# Mutating a nanobody against a deacetylase

The target is 1D-myo-inositol 2-acetamido-2-deoxy-alpha-D-glucopyranoside deacetylase.

Target sequence: MNKKKVLVIVAHPDDETIWMGGTLFRNKNKWDTTIISLCRKDDSDRAPKFFKVCQEYNAKGFMSNLEDEELSPVELSQVIARIKKFAGKEYDYIFTHGKNGEYGHKRHIDTHNAVKKMLEDKSLKSKNVLFFAYTQVNAPKTDTGFDCYVDTNADKFISLNKIESLRKKEMIKMIYGFQNNGFEERNSRDKEAFNLS

Starting nanobody, numbered sequentially along the chain: QVQLVETGGGLVQPGGSLRLSCAASGFNIGSYPMGWARQVPGKGLEWVSYITRKGKGLYQDSVKGRFTISRDNAKSTVYLQMNSLKPEDTAVYYCATGFGPIPGRVFGSSWGQGTQVTVSS

In silico complex, binder last:
Amino acid sequence: MNKKKVLVIVAHPDDETIWMGGTLFRNKNKWDTTIISLCRKDDSDRAPKFFKVCQEYNAKGFMSNLEDEELSPVELSQVIARIKKFAGKEYDYIFTHGKNGEYGHKRHIDTHNAVKKMLEDKSLKSKNVLFFAYTQVNAPKTDTGFDCYVDTNADKFISLNKIESLRKKEMIKMIYGFQNNGFEERNSRDKEAFNLS
Amino acid sequence: QVQLVETGGGLVQPGGSLRLSCAASGFNIGSYPMGWARQVPGKGLEWVSYITRKGKGLYQDSVKGRFTISRDNAKSTVYLQMNSLKPEDTAVYYCATGFGPIPGRVFGSSWGQGTQVTVSS
């Protein structure tokens, strides 16, 4: 058994693809991957699509129902408990949201903080820890102003080849069903970036 | 192709009412929080109200009690009922899908082109 043991912890079904879908596709036959989406288990449209996307990555998918409607504050211990339900204790790689939550989404930041706490108290261990490394660009027009670009100061960059880029967009458009030129497609870049912990 | 088209704006006297409609096409609005933001002259874009996937409305403090958001998923339409309008409510109102406030700003996956609301005596 020579596959790397990998954990991906994201707030929403789509984040695994928007921020690292090319990396997941590139490694789908080399990694033993578990993907946890903390929100949207009760979303009867999005949840089945998440599991289908996990199948395309040869990954085991798990979902929880972390609060995602009102965006009320949540206790860090409750976020940790949801992760512990599905995660093992030790991995070769862990991927999760950056400290900035990419565009400031509260559940992205909550996820980052929970994983960071678990690493600090050693309830979760990994040889390598990678945080998504993206920054916002504020657009002044009818664009959302929330488009994210790779952080040029990131520790690690992955340039996607044509096949990887196509597969990433296919997950977004054909499986998740997001529309052309929506936020999810525009932010599914041909380059992926990570900060090492 | 995602489209959001706002209607129902216009000129109204203080204390009056307007009902904004947002007709959506090209996607299933039932899978998304939907919302309204406004552009007040000389200010940035600010959130007004959004409605969760489960139908709960949330409101900016300045409009709470006066505005009501609702959705009709079968008609792919979101509504904003605006009562007791004040001159400070004068703005271009935008509908958005995937809507949510974030620190200092508002987020939406896709936006309409807006409808003008003018409250003036």

All structures and binding changes here are computational predictions, not laboratory observations.

## S31H

We begin in the binder's CDR1 with S31H, which brings a predicted gain. Ser31 only grazes the target's Arg40 and Asp45, whereas histidine rests against Asp45 and hydrogen-bonds to it. Its longer reach probably explains the benefit, even though binder Ile102 loses contact with target Phe146. This design becomes the parent, the one we build on.

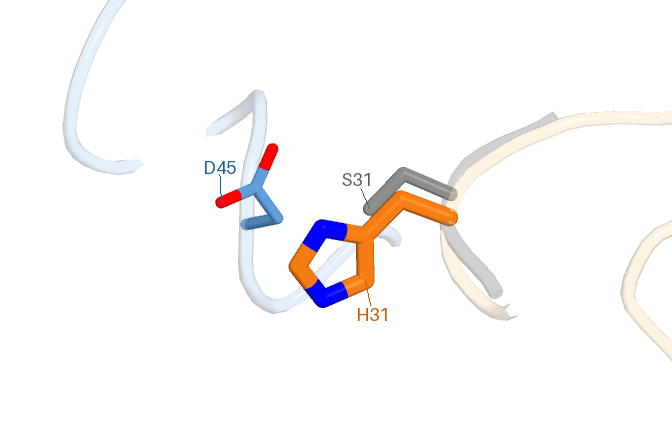
S31H beside target Asp45, with the old side chain in gray, the new one in orange and target residues in blue. These views use one predicted model apiece and draw its polar contacts as dashes; a bond that most other predictions lack is treated as absent in the text.

## R53E

Reversing a charge in CDR2 with R53E has a negative predicted effect. Arg53 forms salt bridges with the target's Asp42, Asp43 and Glu69, although it sits near the positive Arg40. Glutamate pairs with that arginine, but gives up the original bridges and puts a negative charge among acids, apparently a poor trade. We keep Arg53.

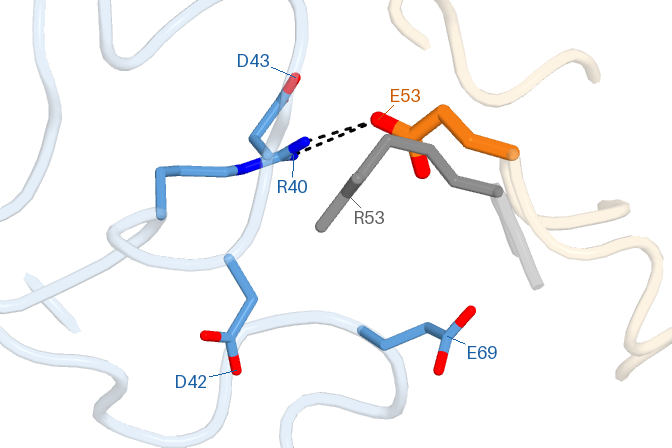
R53E among target Arg40, Asp42, Asp43 and Glu69.

## F107N

In CDR3, F107N gives a large predicted loss. The parent's Phe107 lies against the target's Tyr103 and Phe183, and a small polar amide is probably a poor partner for those rings. The mutant cannot be placed reliably, so we cannot say what asparagine touches. The parent stays.

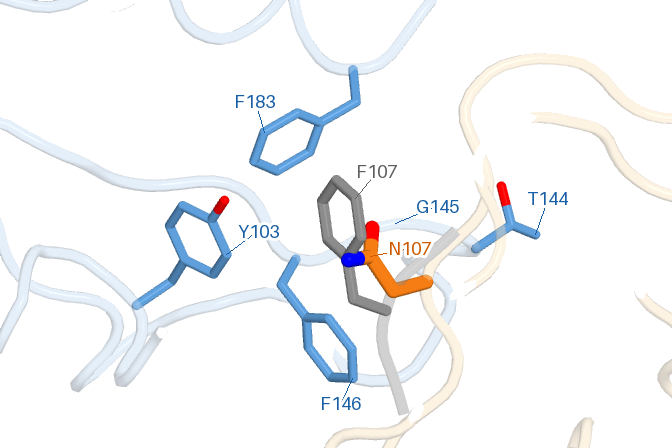
F107N with target Tyr103, Phe146 and Phe183.

## V106F

Next door, the predicted effect of V106F is strongly negative. Valine and phenylalanine both just brush target Phe146, so the contacts don't explain the result. We stay with valine.

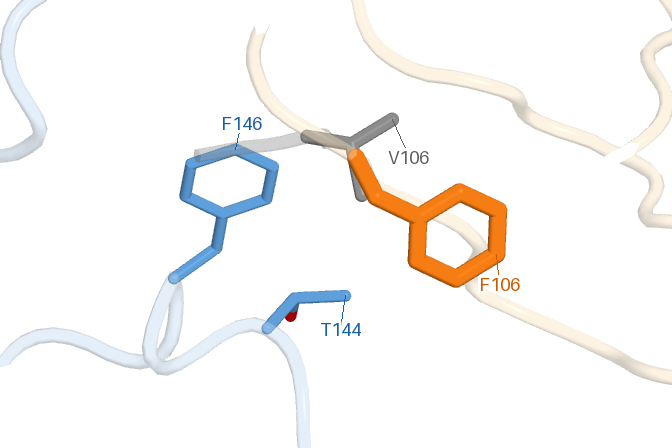
V106F near target Thr144 and Phe146.

## R105Y

R105Y, also in CDR3, comes out as a predicted loss. Arg105 hydrogen-bonds to the target's Gln136 and the backbone of Gly145 while leaning on Phe146. Tyrosine touches target Tyr103, Gln136 and Phe146, and bonds to the Tyr103 backbone instead. These contacts seem not to make up for arginine's hydrogen bonds, and we drop the mutation.

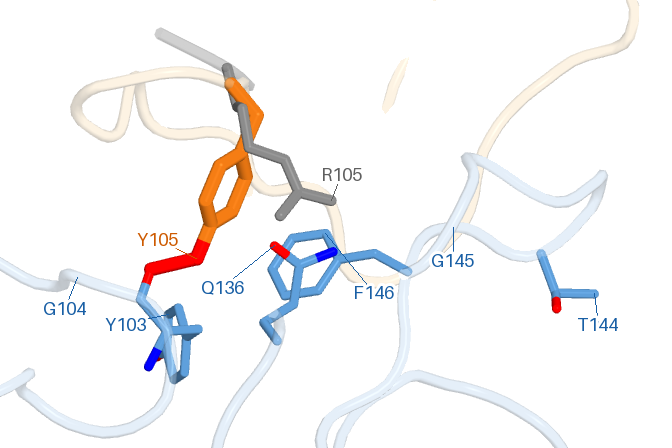
R105Y with target Tyr103, Gln136, Gly145 and Phe146.

## G108V

Adding a side chain in CDR3 with G108V produces a large predicted loss. Glycine's faint contact with target Phe183 gives way to an equally faint one with Thr144, and binder Tyr50 loses its bond to the backbone of target Glu70. Perhaps the loop needs glycine's small size or backbone freedom. Gly108 remains.

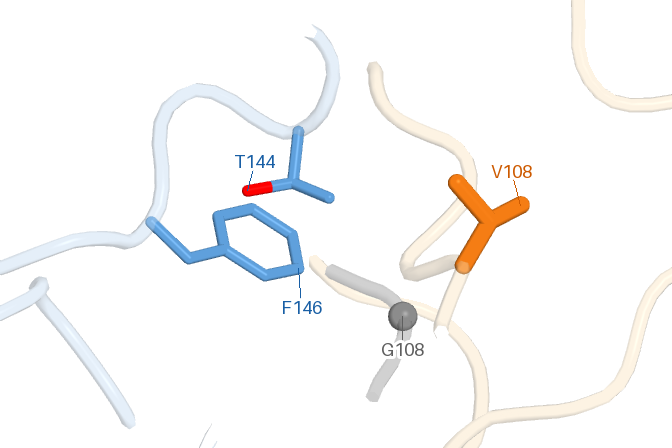
G108V near target Thr144 and Phe146.

## F107Y

F107Y adds a hydroxyl to the CDR3 ring, and the predicted effect is positive. Tyrosine keeps the same target partners, Tyr103 and Phe183. The new contacts appear elsewhere: the binder's Ile102, Pro103 and Trp111 now meet the target's Phe146, Gly104 and Asp143, respectively. So the benefit may come from how the whole loop settles. Our parent now carries S31H and F107Y.

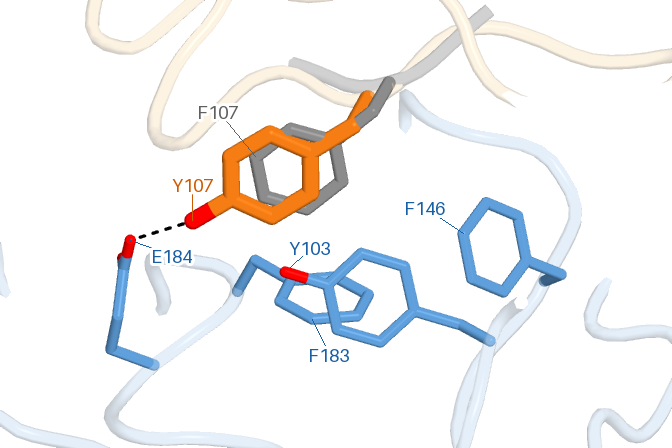
F107Y with target Tyr103, Phe146, Phe183 and Glu184.

## P101R

With P101R, earlier in CDR3, we get a large predicted loss. Proline hardly reaches target Leu71, while arginine makes a hydrogen bond to the backbone of target Glu70. But binder Pro103 comes away from target Gly104, suggesting that Pro101 matters for the shape of the loop. We leave the proline in place.

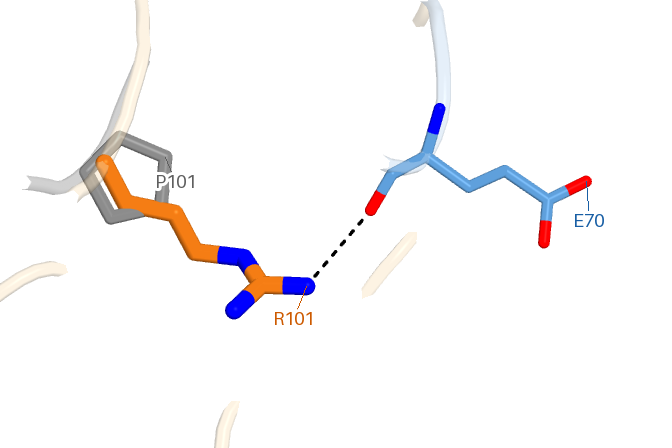
P101R beside target Glu70.

## L58W

Back in CDR2, L58W has a strongly negative predicted effect. Leu58 sits against target Glu70. Tryptophan may be too bulky there, but without a dependable placement for this design, that is only a guess. The parent is unchanged.

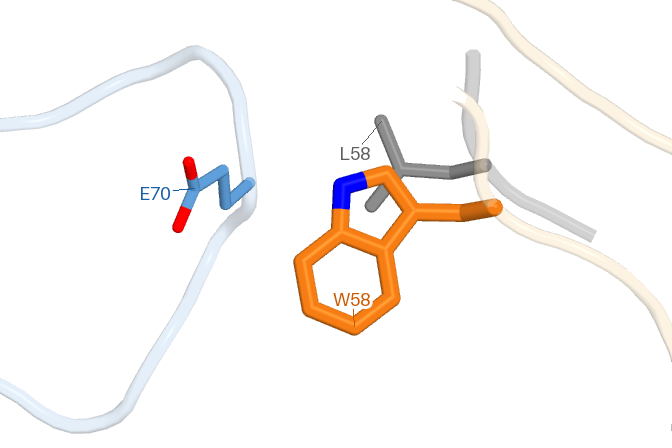
L58W beside target Glu70.

## Y50M

A large predicted loss follows from Y50M, in the same loop. Tyr50 hydrogen-bonds to the backbone of target Glu70, while methionine, with no hydroxyl, merely skims Glu69. Binder Thr52 picks up a bond to that Glu69, but the binder's Pro103 and Trp111 both lose contacts. Tyrosine plausibly helps anchor the nanobody, and we retain it.

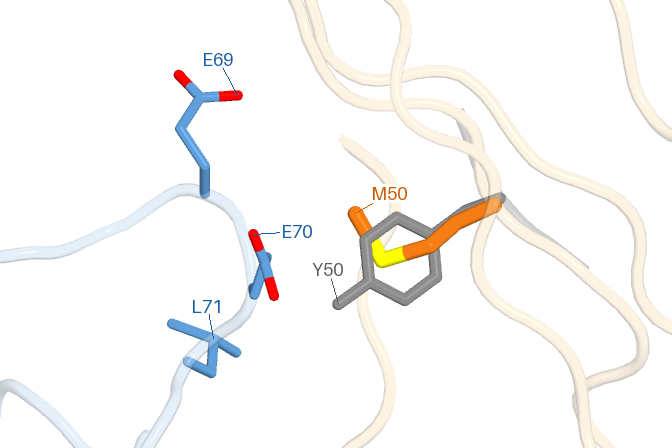
Y50M with target Glu69, Glu70 and Leu71.

## R105Y alongside Tyr107

Now we revisit R105Y on the parent carrying Tyr107, and the predicted loss is large. Here Arg105 bonds to the target's Asn138 and the Gly145 backbone. Tyrosine lies against target Gln136 and Phe146 with no hydrogen bond, and binder Tyr107 parts from target Tyr103. Both attempts sacrifice the Gly145 bond, which hints that it helps hold CDR3 in place. Arginine stays.

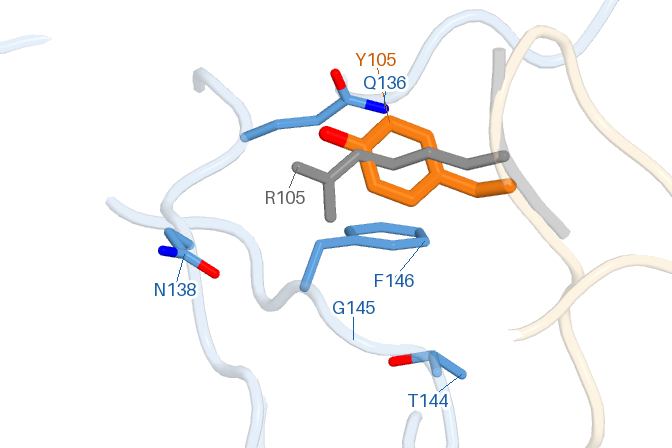
R105Y with target Gln136, Asn138, Gly145 and Phe146.

## P101G

For P101G in CDR3, the predicted effect is strongly negative. In place of proline's light touch on target Leu71, glycine forms a main-chain hydrogen bond with the backbone of target Lys106. Yet the binder's Tyr50, Arg53 and Pro103 all lose contacts. Since arginine and glycine each add a bond here and still fare badly, proline's rigidity is probably what counts. We discard this design.

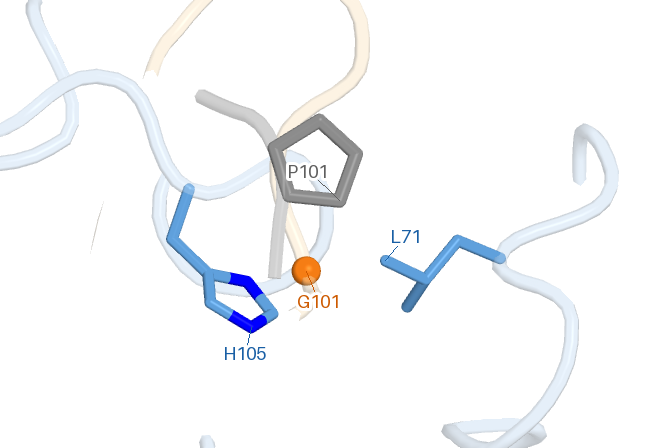
P101G near target Leu71 and His105, with the old binder superimposed on the new pose.

## P33T

Over in CDR1, P33T yields a predicted gain. Pro33 has no consistent contact with the target, but threonine hydrogen-bonds to target Glu69. The backbone of binder Val2 also gains a bond to target Gln179. A small hydroxyl donor seems well suited to the nearby carboxylate, and P33T joins S31H and F107Y in the parent.

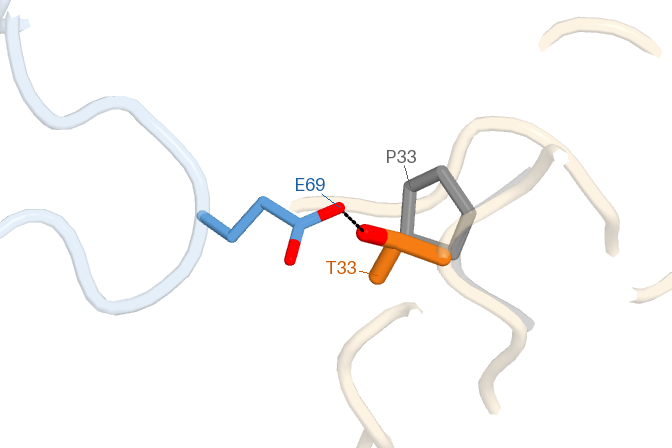
P33T beside target Glu69.

## G108L

G108L, in CDR3, leads to a large predicted loss. Glycine only grazes the target's Thr144 and Phe183, while leucine makes real contact with Phe146. However, the new bonds from binder Val2 and Thr33 disappear, and binder Ile102 leaves target Tyr103. As with valine, a side chain here appears to disturb the wider fit, so we keep glycine.

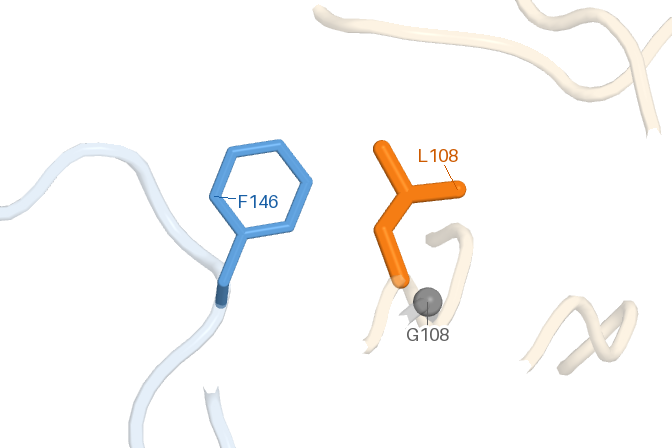
G108L beside target Phe146.

## K56L

The predicted effect of K56L, in CDR2, is roughly neutral. Lysine both lies against target Glu70 and forms a salt bridge with it, while leucine keeps only the packing. Binder Val2 also loses its backbone bond to target Gln179. The salt bridge apparently adds little, but with nothing gained, Lys56 stays.

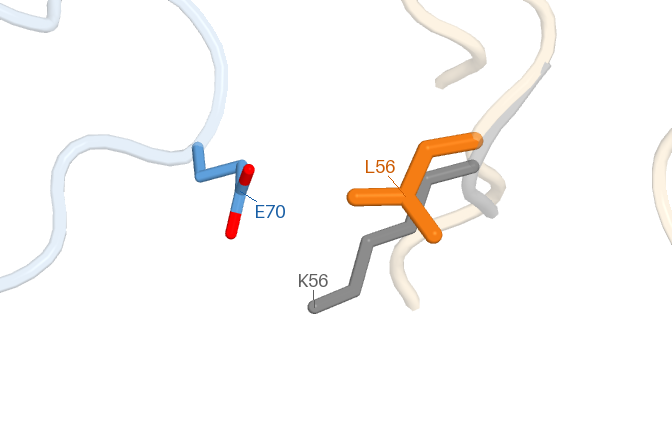
K56L beside target Glu70.

## Y107W

Enlarging the CDR3 ring with Y107W gives a predicted loss. In this parent, Tyr107 nestles against the target's Tyr103 and His105 and hydrogen-bonds to the histidine. Tryptophan touches both and reaches target Phe146 too, but lacks the bond. That polar link seems to be worth more than extra ring surface, and we keep tyrosine.

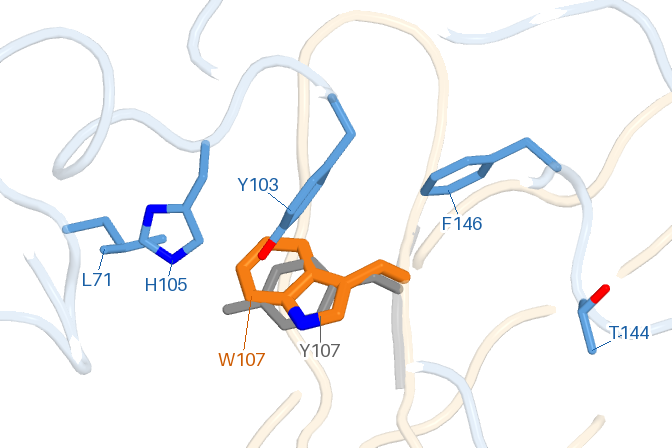
Y107W with target Tyr103, His105 and Phe146.

## S31H, P33T and F107Y together

The best design carries S31H, P33T and F107Y. It shows a large predicted gain over the starting nanobody, and its interface is modelled with confidence.

Final sequence: QVQLVETGGGLVQPGGSLRLSCAASGFNIGHYTMGWARQVPGKGLEWVSYITRKGKGLYQDSVKGRFTISRDNAKSTVYLQMNSLKPEDTAVYYCATGFGPIPGRVYGSSWGQGTQVTVSS

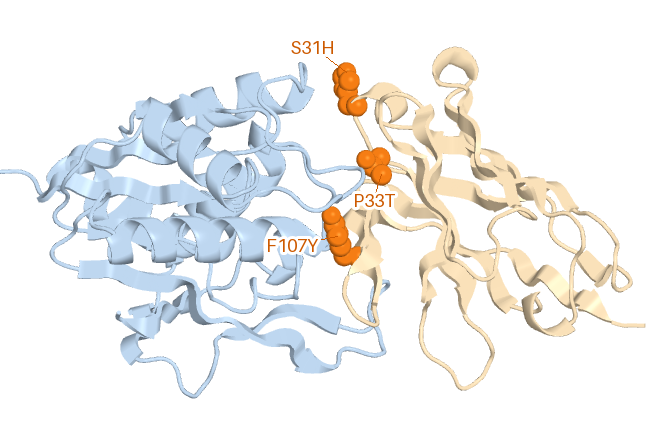
The whole final complex, with the target in pale blue, the binder in pale orange and the mutated side chains as orange spheres.

So what does this target want? Facing its acidic residues, the predictions favor hydrogen-bond donors and a well-placed positive charge. That means binder His31 against target Asp45, Thr33 bonded to target Glu69, Tyr50 reaching the backbone of target Glu69 and Glu70, and Arg53 bridging target Asp42, Asp43 and Glu69. Beside target Glu70, binder position 58 does better with leucine than tryptophan, while position 56 accepts lysine or leucine.

Around the target's Tyr103, His105 and Phe146, they favor an aromatic ring at binder position 107, with tyrosine the best of those tried, and arginine at 105 to reach the target's Gly145 backbone.

The predictions argue against an acid at binder position 53, a small polar residue at 107, extra bulk at 106 or 108, and replacing Pro101. The binder's Pro101, Val106 and Gly108 hardly touch the target, yet every mutation tried there brings a large predicted loss, perhaps because they shape the loop that presents their neighbors.